# A minibinder against a CopG family transcriptional regulator

The target, a bacterial CopG family transcriptional regulator: MNLQTITLSLPETLLYRLRQTAVATKQPLEQVILRAVQLGSPPQWDDVPPVYQADLAALDRLDDDALWQVARYQQSAKEAARYQTLLDNLANLELTAEEEQELEALRVQADRQLLCKAHAVSLLRWRGYQLPPPAQL

The starting design, a 68-residue minibinder: MTIEELIKELEKAEGIDEYILYFLKKRLKDLDKELYKERYIEYFENEFKDKEDELIEYIKALIKKYSN

Predicted starting complex, target first:
């Protein structure tokens, strides 16, 4: 565990509200502050599985237009059809070793795209954009 | 823990970003449908168990982080 310490000057009214919350919830003030910072931070990519971390880290460097393309990504009809074909072949015991690797890659890719989409949305919000409802993305 | 149970635990957790929560629940529902379509349980469990552990462990860790 690599903890680091900083010192911050907080407005008195903010600190007062945090202290009142700590008393009301029976939590140490430091814990209330840490939780508030965690909730206000963009999602970190260092706590995702290692297989996805490079992809998420690369998003930090994208301009806003590229981030919006990631945030709005939808699986193409071609990709969806191929994925369904591989699932059907598995059910019929006709999946080759190459197709097994392809199906695994498509499942990992779906998980990767979901995490990239979520991270791009969080980056856009952090950069100051107002976001549409999640269902529109 | 089943996929349905994971979704319920995600919904109980407070503080998870609204967009992350929506996308994770949607992915879990898609995975549940994929499992339903596959009939050969022995092969499917071996293949799916290896790949599901990483995403599922991430989701479990996220639930733990926001359920204190």
């Amino acid at each position: 565990m690599n903890l680091q310490t900083i010192t911050l000057s907080l407005p008195e009214t903010l600190l007062y509200r945090l202290r009142q919350t700590a008393v009301a919830t029976k939590q140490p003030l430091e814990q209330v502050i840490l939780r508030a910072v965690q909730l206000g931070s963009p999602p970190q990519w260092d706590d995702v599985p290692p297989v996805y971390q490079a992809d998420l880290a690369a998003l930090d460097r994208l301009d806003d237009d590229a981030l919006w393309q990631v945030a709005r990504y939808q699986q193409s009809a071609k990709e969806a059809a191929r994925y369904q074909t591989l699932l059907d072949n598995l059910a019929n015991l006709e999946l080759t070793a190459e197709e097994e690797q392809e199906l695994e890659a498509l499942r990992v890719q779906a998980d990767r795209q979901l995490l990239c989409k979520a991270h791009a949305v969080s980056l856009l919000r952090w950069r100051g954009y107002q976001l549409p409802p999640p269902a529109q993305l | 823990m089943t996929i349905e149970e994971l979704i319920k635990e995600l919904e109980k957790a407070e503080g998870i970003d609204e967009y992350i929560l929506y996308f994770l629940k949607k992915r879990l529902k898609d995975l549940d449908k994929e499992l339903y379509k596959e009939r050969y349980i022995e092969y499917f469990e071996n293949e799916f168990k290896d790949k599901e552990d990483e995403l599922i462990e991430y989701i479990k860790a996220l639930i733990k982080k926001y359920s204190n």

The site was largely helical. The binder's helix 2 ran from target P132–L137 and R125, across a mostly nonpolar patch around L114, A118 and V121, past the charged R107 and D111, and on to Y83 and L87. Its helix 3 lay against target D47–P49 and L115.

Every structure and change in binding described here was computed, and none was observed in an experiment. Each round made several binder substitutions together and was compared with the working design, the best one up to that point.

## Helix 2 and the loop beyond it

Round 1 made Y40K+Y43I+K51E+E54A. Y40 had grazed target L90, Y43 had rested on L90 and E100, and E54 on P49, while K51 had no lasting partner. Predicted affinity was essentially unchanged, and the starting design was kept. K40, I43 and E51 had no regular contacts, and A54 met target Y52. The lost contacts probably contributed little.

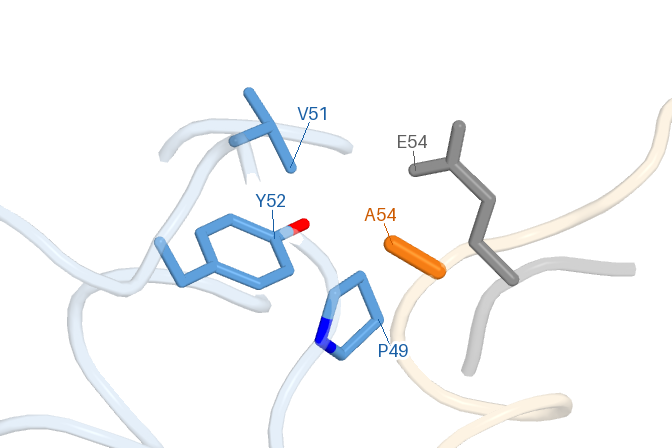
E54A beside target P49, V51 and Y52, with the old side chain in gray, the new one in orange and the target's residues in blue. Only one of the repeated predictions is pictured each time, with dashes for its possible hydrogen bonds; the text goes by what most predictions agree on, which may be fewer bonds.

Round 2 tried F23N+Y40F. F23 had sat among target L114, K117, A118, V121 and L137, whereas Y40 only brushed L90. The modelled interaction got weaker, and the pair was dropped. The binder could no longer be placed reliably, so its new contacts were unknown. A small polar amide would be a poor substitute for a phenyl ring in such greasy surroundings, making F23N the likelier cause.

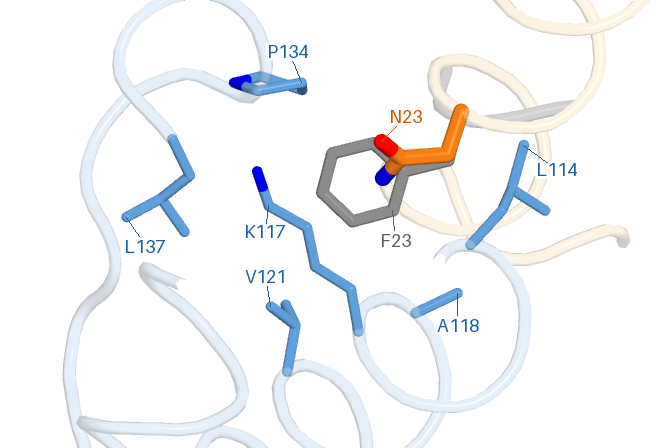
F23N with target L114, K117, A118, V121 and L137.

Round 3 combined I20L+K51E+E52T. I20 had only just reached target A118 and S122, and the other two had no persistent contacts. Predicted affinity increased, and all three entered the working design. L20 settled against target A118, binder R27 gained A110 and binder L55 gained L114, although F23 lost V121. Leucine branches farther from the backbone than isoleucine and suits helices better, which may have improved the fit, but its contribution was not isolated.

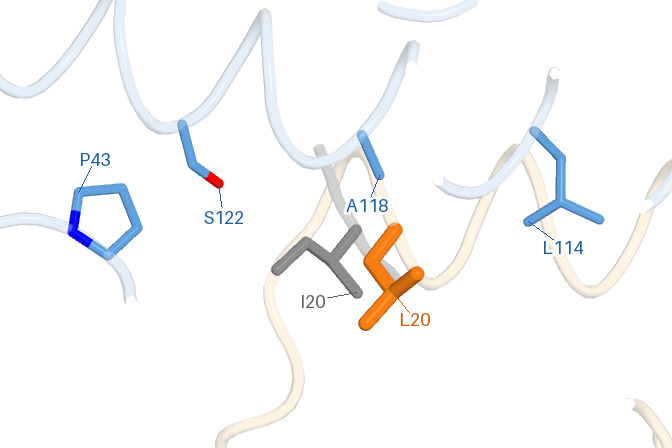
I20L near target L114, A118 and S122.

In round 4, R39K+F44I altered two loop residues that had no regular hold on the target. The modelled interface stayed about the same, and neither was retained. I44 skimmed target L93 and K39 found no partner, as might be expected of conservative changes at the margin.

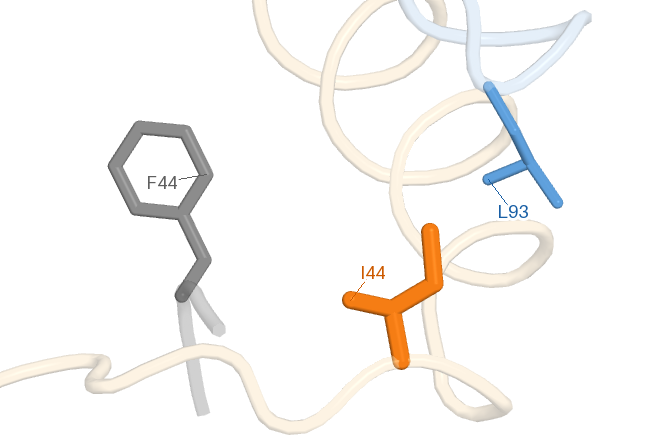
F44I near target L93, with the old binder laid onto the new pose.

## The face around target L114

Round 5 introduced L24W+R27Y. L24 had leaned on target L114. R27 had touched A110 and L114, formed a salt bridge with D111 and hydrogen-bonded to the backbone of R107. The modelled interface deteriorated, so the working design stood. In a shifted pose, W24 reached target L114 and L115, and Y27 lay against D111 and L114 without either of arginine's polar bonds. Binder L55 also lost L114, and binder K37 its salt bridge with D88. Added bulk and the missing positive charge could both have contributed.

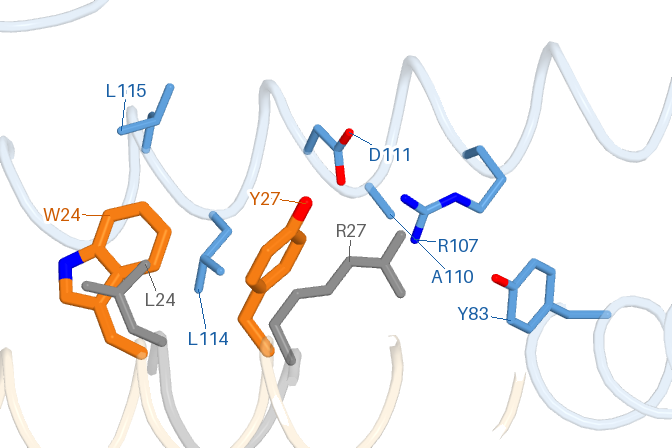
R27Y and L24W with target R107, A110, D111, L114 and L115.

Round 6 brought Y19L+F23D+Y58I. Y19 had contacted target V121, L131, P134 and L137 and hydrogen-bonded to the backbone of P132. F23 had occupied the patch around L114 and A118, and Y58 had covered D47–P49 and L115. Predicted affinity decreased sharply, and the set was discarded. No trustworthy pose emerged. Burying aspartate among nonpolar groups would be costly, but with three aromatic rings removed together, no single cause could be assigned.

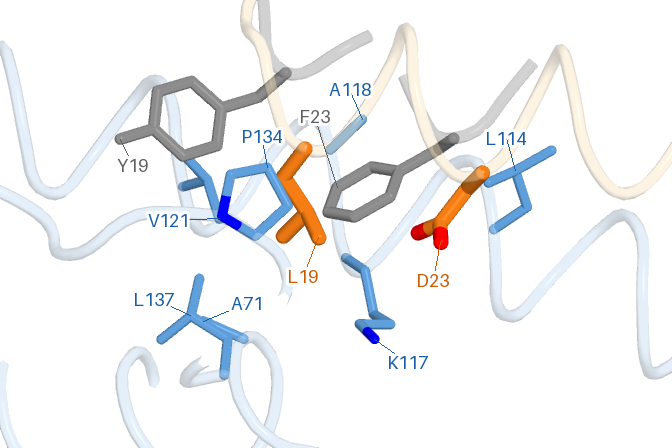
Y19L and F23D with target L114, A118, V121, P134 and L137.

## The charged rim

Round 7 replaced two lysines that had no lasting target contact, through K26Q+K49D. The modelled interaction got stronger, and both were carried forward. Neither new residue had a steady partner, so the contacts did not explain the gain. A longer-range effect of reduced positive charge was one possibility.

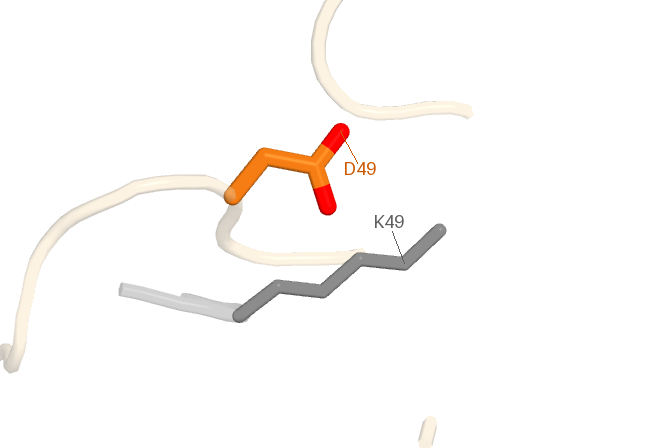
K49D, with the old binder laid onto the new pose and no target residue close enough to be drawn.

Round 8 made E4K+Y36K+E38R+F44S. Only E38 had engaged the target, lying against L90 and forming a salt bridge with R107. The modelled interface improved, and all four joined the working design. R38 kept L90 and paired with target E100 instead, though it now sat near the like charge of R107. Binder E34 lost its packing against target Y83. The new salt bridge may have helped, but so might the three substitutions that made no contact.

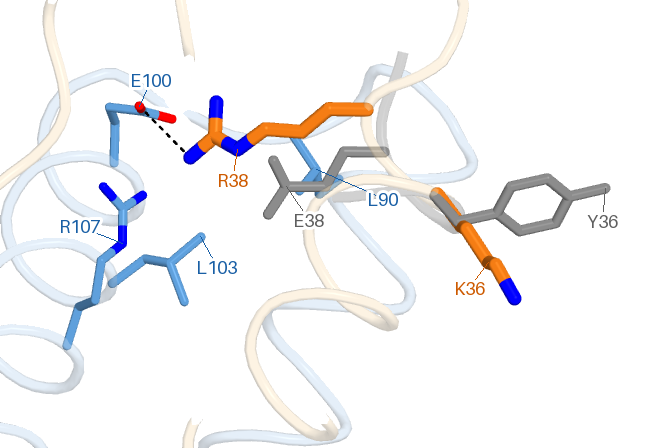
E38R and Y36K with target L90, E100, L103 and R107, the old binder laid onto the new pose.

## The target's proline-containing segments

Round 9 tested D17K+Y19H+Y58W. D17 had formed a salt bridge with target R125, Y19 had lain between V121 and the L131–L137 stretch, and Y58 against D47–P49 and L115. Predicted affinity hardly moved, and the set was not adopted. K17 merely grazed R125. H19 lost target L137 but kept the hydrogen bond to P132 and added one to R125, while W58 preserved tyrosine's contacts. Other flat rings apparently served at both positions.

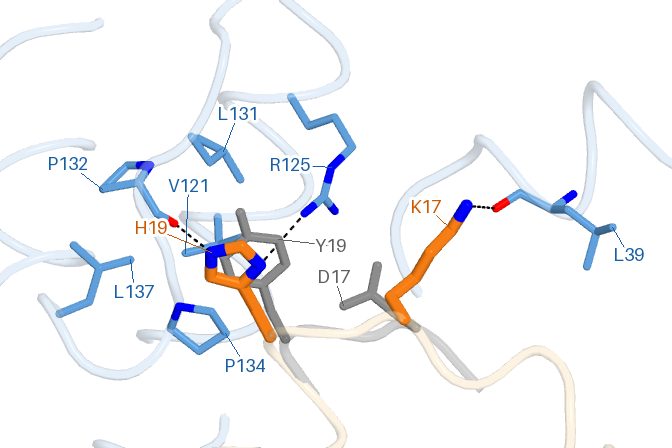
Y19H and D17K with target V121, R125, L131, P132 and P134.

Round 10 followed with Y19F+I41G+D53E. Besides its nonpolar contacts, Y19 had hydrogen-bonded to the backbone of target P132. I41 had brushed L90, and D53 had been near the like-charged D111. There was no clear change in the modelled interaction, and the working design remained. G41 and E53 had no regular partners. F19 lacked the hydrogen bond but spread across target V121, L131–P134 and L137, suggesting that the ring mattered more than the hydroxyl.

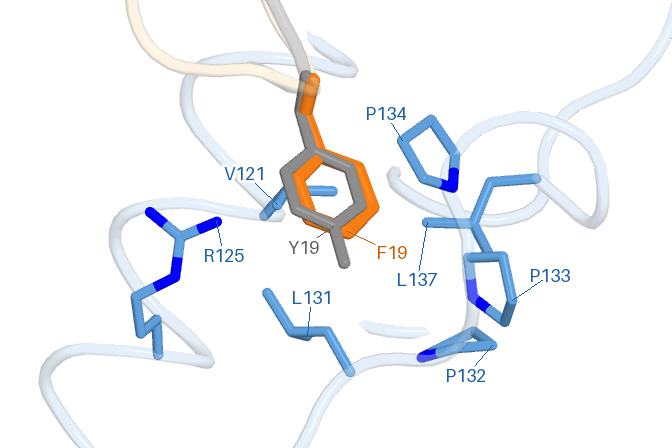
Y19F with target V121, L131, P132, P133, P134 and L137.

In round 11, Y22K+Y58E+Y66A exchanged three tyrosines. Y22 had rested on target P134 and A135, Y58 on D47–P49 and L115, and Y66 on no part of the target. Predicted affinity decreased, and the tyrosines stayed. K22 held only P134 and E58 only D47, while binder L20 lost A118. Aromatic faces stack well on proline, so flexible charged chains probably covered these surfaces poorly, and E58 also put one acid beside another.

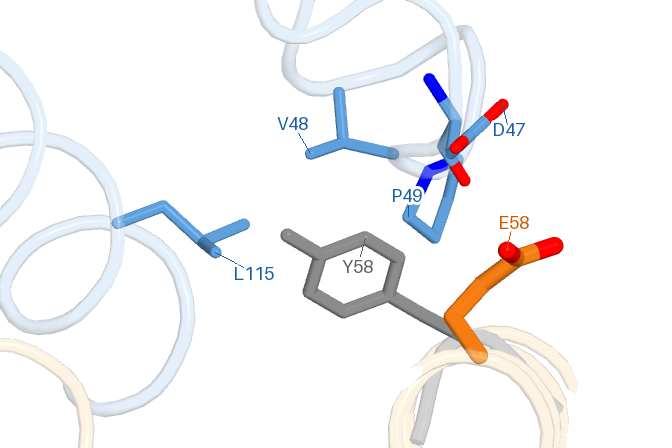
Y58E with target D47, V48, P49 and L115.

Round 12 applied G15K+Y19L+Y22W. G15 had no partner, Y19 had bridged target V121 and the L131–L137 stretch, and Y22 had covered P134 and A135. The modelled interaction became much weaker, and the set was rejected. W22 retained its predecessor's contacts, but L19 reached only V121 and R125. Binder E18, L20 and F23 lost target P134, A118 and L137, respectively. Leucine seemed unable to span the site as the rings had, although crowding by W22 or an effect of K15 remained possible.

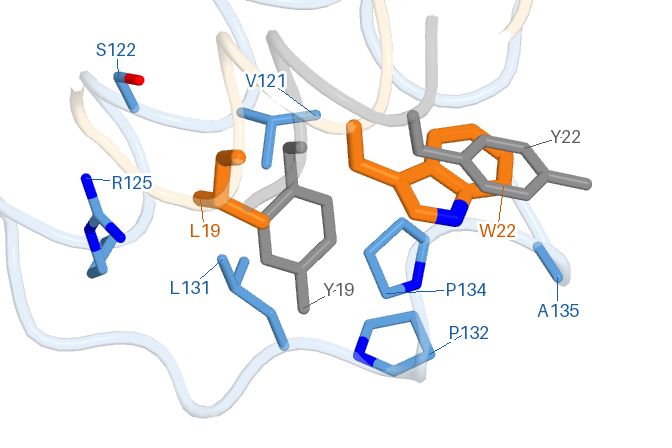
Y19L and Y22W with target V121, R125, L131, P132, P134 and A135.

## Around target L90 and back along helix 2

Round 13 made Y22F+R38N+Y40L. Y22 had touched target P134 and A135, R38 had lain on L90 while pairing with E100, and Y40 had by then come to rest on L93. Predicted affinity held roughly level, so nothing was carried forward. F22 kept the same partners, N38 kept only L90, and L40 lost contact. The hydroxyl at 22 looked dispensable. So did the salt bridge at 38, perhaps because repulsion from target R107 vanished with it.

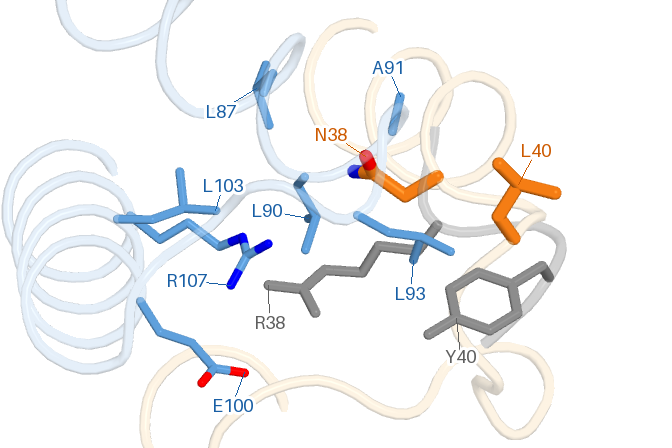
R38N and Y40L with target L90, L93, E100 and R107.

Round 14 tried K37P+R38H+F48M. K37 had touched target L87 and A91 and formed a salt bridge with D88. R38 had engaged L90 and E100, and F48 had no steady partner at this stage. The modelled interface neither improved nor deteriorated appreciably, and the working design was unchanged. P37 kept only A91, H38 kept only L90, and binder E34 regained target Y83. Both salt bridges appeared expendable, as solvent-exposed ones often are.

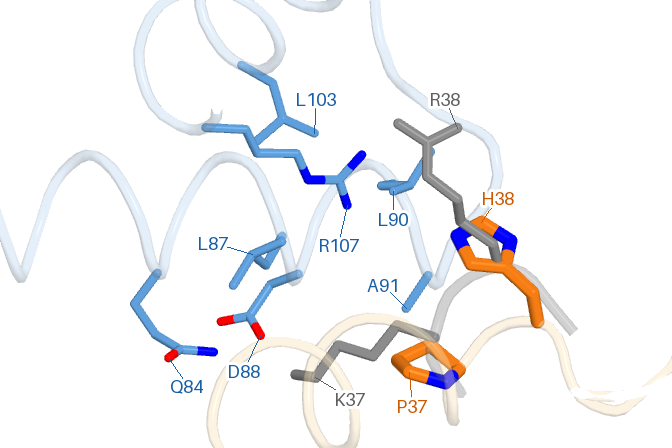
K37P and R38H with target L87, D88, L90, A91 and R107.

Round 15 combined E14G+L20I+R38K+L55A. E14 had been free of the target, L20 had met A118, R38 had engaged L90 and E100, and L55 had lain against D111 and L114. Predicted affinity fell steeply, and none was kept. I20 still touched A118, and K38 lost E100 while staying near R107. A55 made no contact, the pose shifted, and binder Y58 came away from target V48, P49 and L115. Since other residues had been tolerated at 38, the best guess was that L55 had braced helix 3, with the return to isoleucine at 20 possibly adding to the cost.

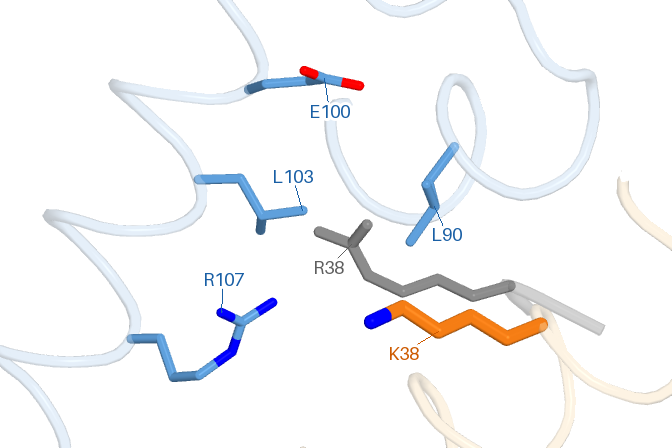
R38K with target L90, E100, L103 and R107.

Round 16 introduced E14D+D17P+F23M. E14 had no partner, D17 had paired with target R125, and F23 had contacted L114, K117, A118 and L137. The modelled interaction got weaker, and the set was left behind. P17 lost the salt bridge, and M23 no longer reached L137. Because that bridge had also gone in round 9 without a net penalty, poorer filling by methionine or a backbone constraint from proline seemed more likely.

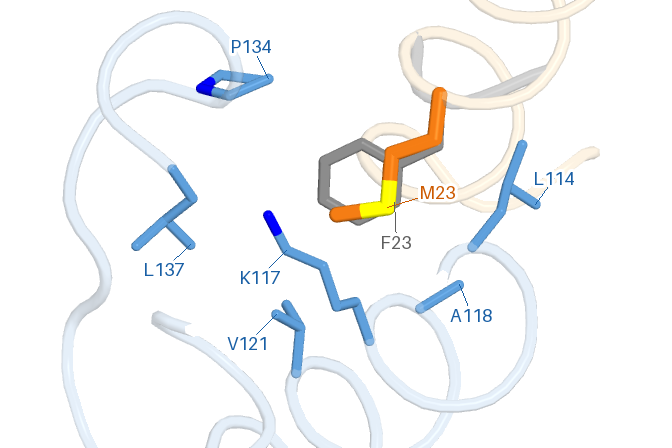
F23M with target L114, K117, A118, V121 and L137.

Round 17 made D30S+K37A+K60M. D30 had grazed target Y83, K37 had touched L87 and A91 and paired with D88, and K60 had no lasting contact. Predicted affinity increased, and all three were adopted. S30 hydrogen-bonded through its backbone to Y83, A37 nestled against L90 and A91, and M60 remained off the target. Binder F48 and D49 gained target R107 and E104, while R27 lost its hydrogen bond to R107 and Y58 lost L115. Smaller side chains may have let helix 2 sit closer, though no substitution was tested alone.

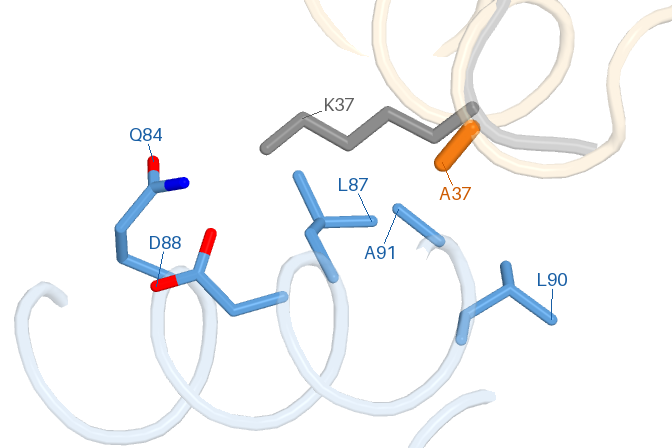
K37A with target Q84, L87, D88, L90 and A91.

## The whole interface

The design from round 17 was the best overall: MTIKELIKELEKAEGIDEYLLYFLKQRLKSLDKELKARRYIEYSENEFDDETDELIEYIMALIKKYSN

It carried E4K+I20L+K26Q+D30S+Y36K+K37A+E38R+F44S+K49D+K51E+E52T+K60M. Its predicted affinity was far higher than that of the starting design, and its interface was modelled with confidence. In this pose, binder D49 formed a salt bridge with target R107, and binder T52 hydrogen-bonded to target D111.

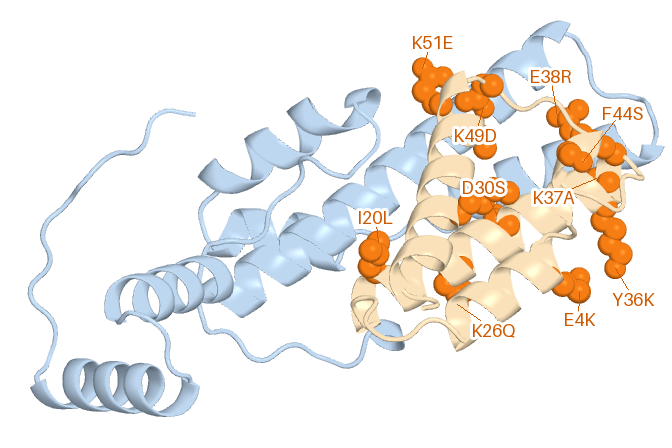
The final complex, with the target in pale blue, the binder in pale orange and side chains that differ from the start as orange spheres.

## What this target wants from a binder

The predictions favored an aromatic and aliphatic core, although each preference was inferred from grouped substitutions. Binder position 19 suited a flat ring, whether tyrosine, phenylalanine or histidine, against target V121 and L131–P134. Position 22 suited tyrosine or phenylalanine over target P134, and 23 suited phenylalanine among target L114, K117, A118 and L137. Tyrosine or tryptophan at 58 covered target D47–P49. Leucines at 20, 24 and 55 filled in around target A118 and L114.

Around that core, the predictions favored keeping binder R27 opposite target D111, with acids at 34 and 49 near target R107. Small residues at 30 and 37 suited the end near target Y83 and A91. The binder's salt bridges from 17, 37 and 38 appeared optional, and the loop at 39–44 tolerated varied side chains.

The changes to avoid were those that accompanied weaker predicted binding: leucine at 19, asparagine, aspartate or methionine at 23, lysine or tryptophan at 22, glutamate or isoleucine at 58, alanine at 55, and bulky rings at 24 and 27 together.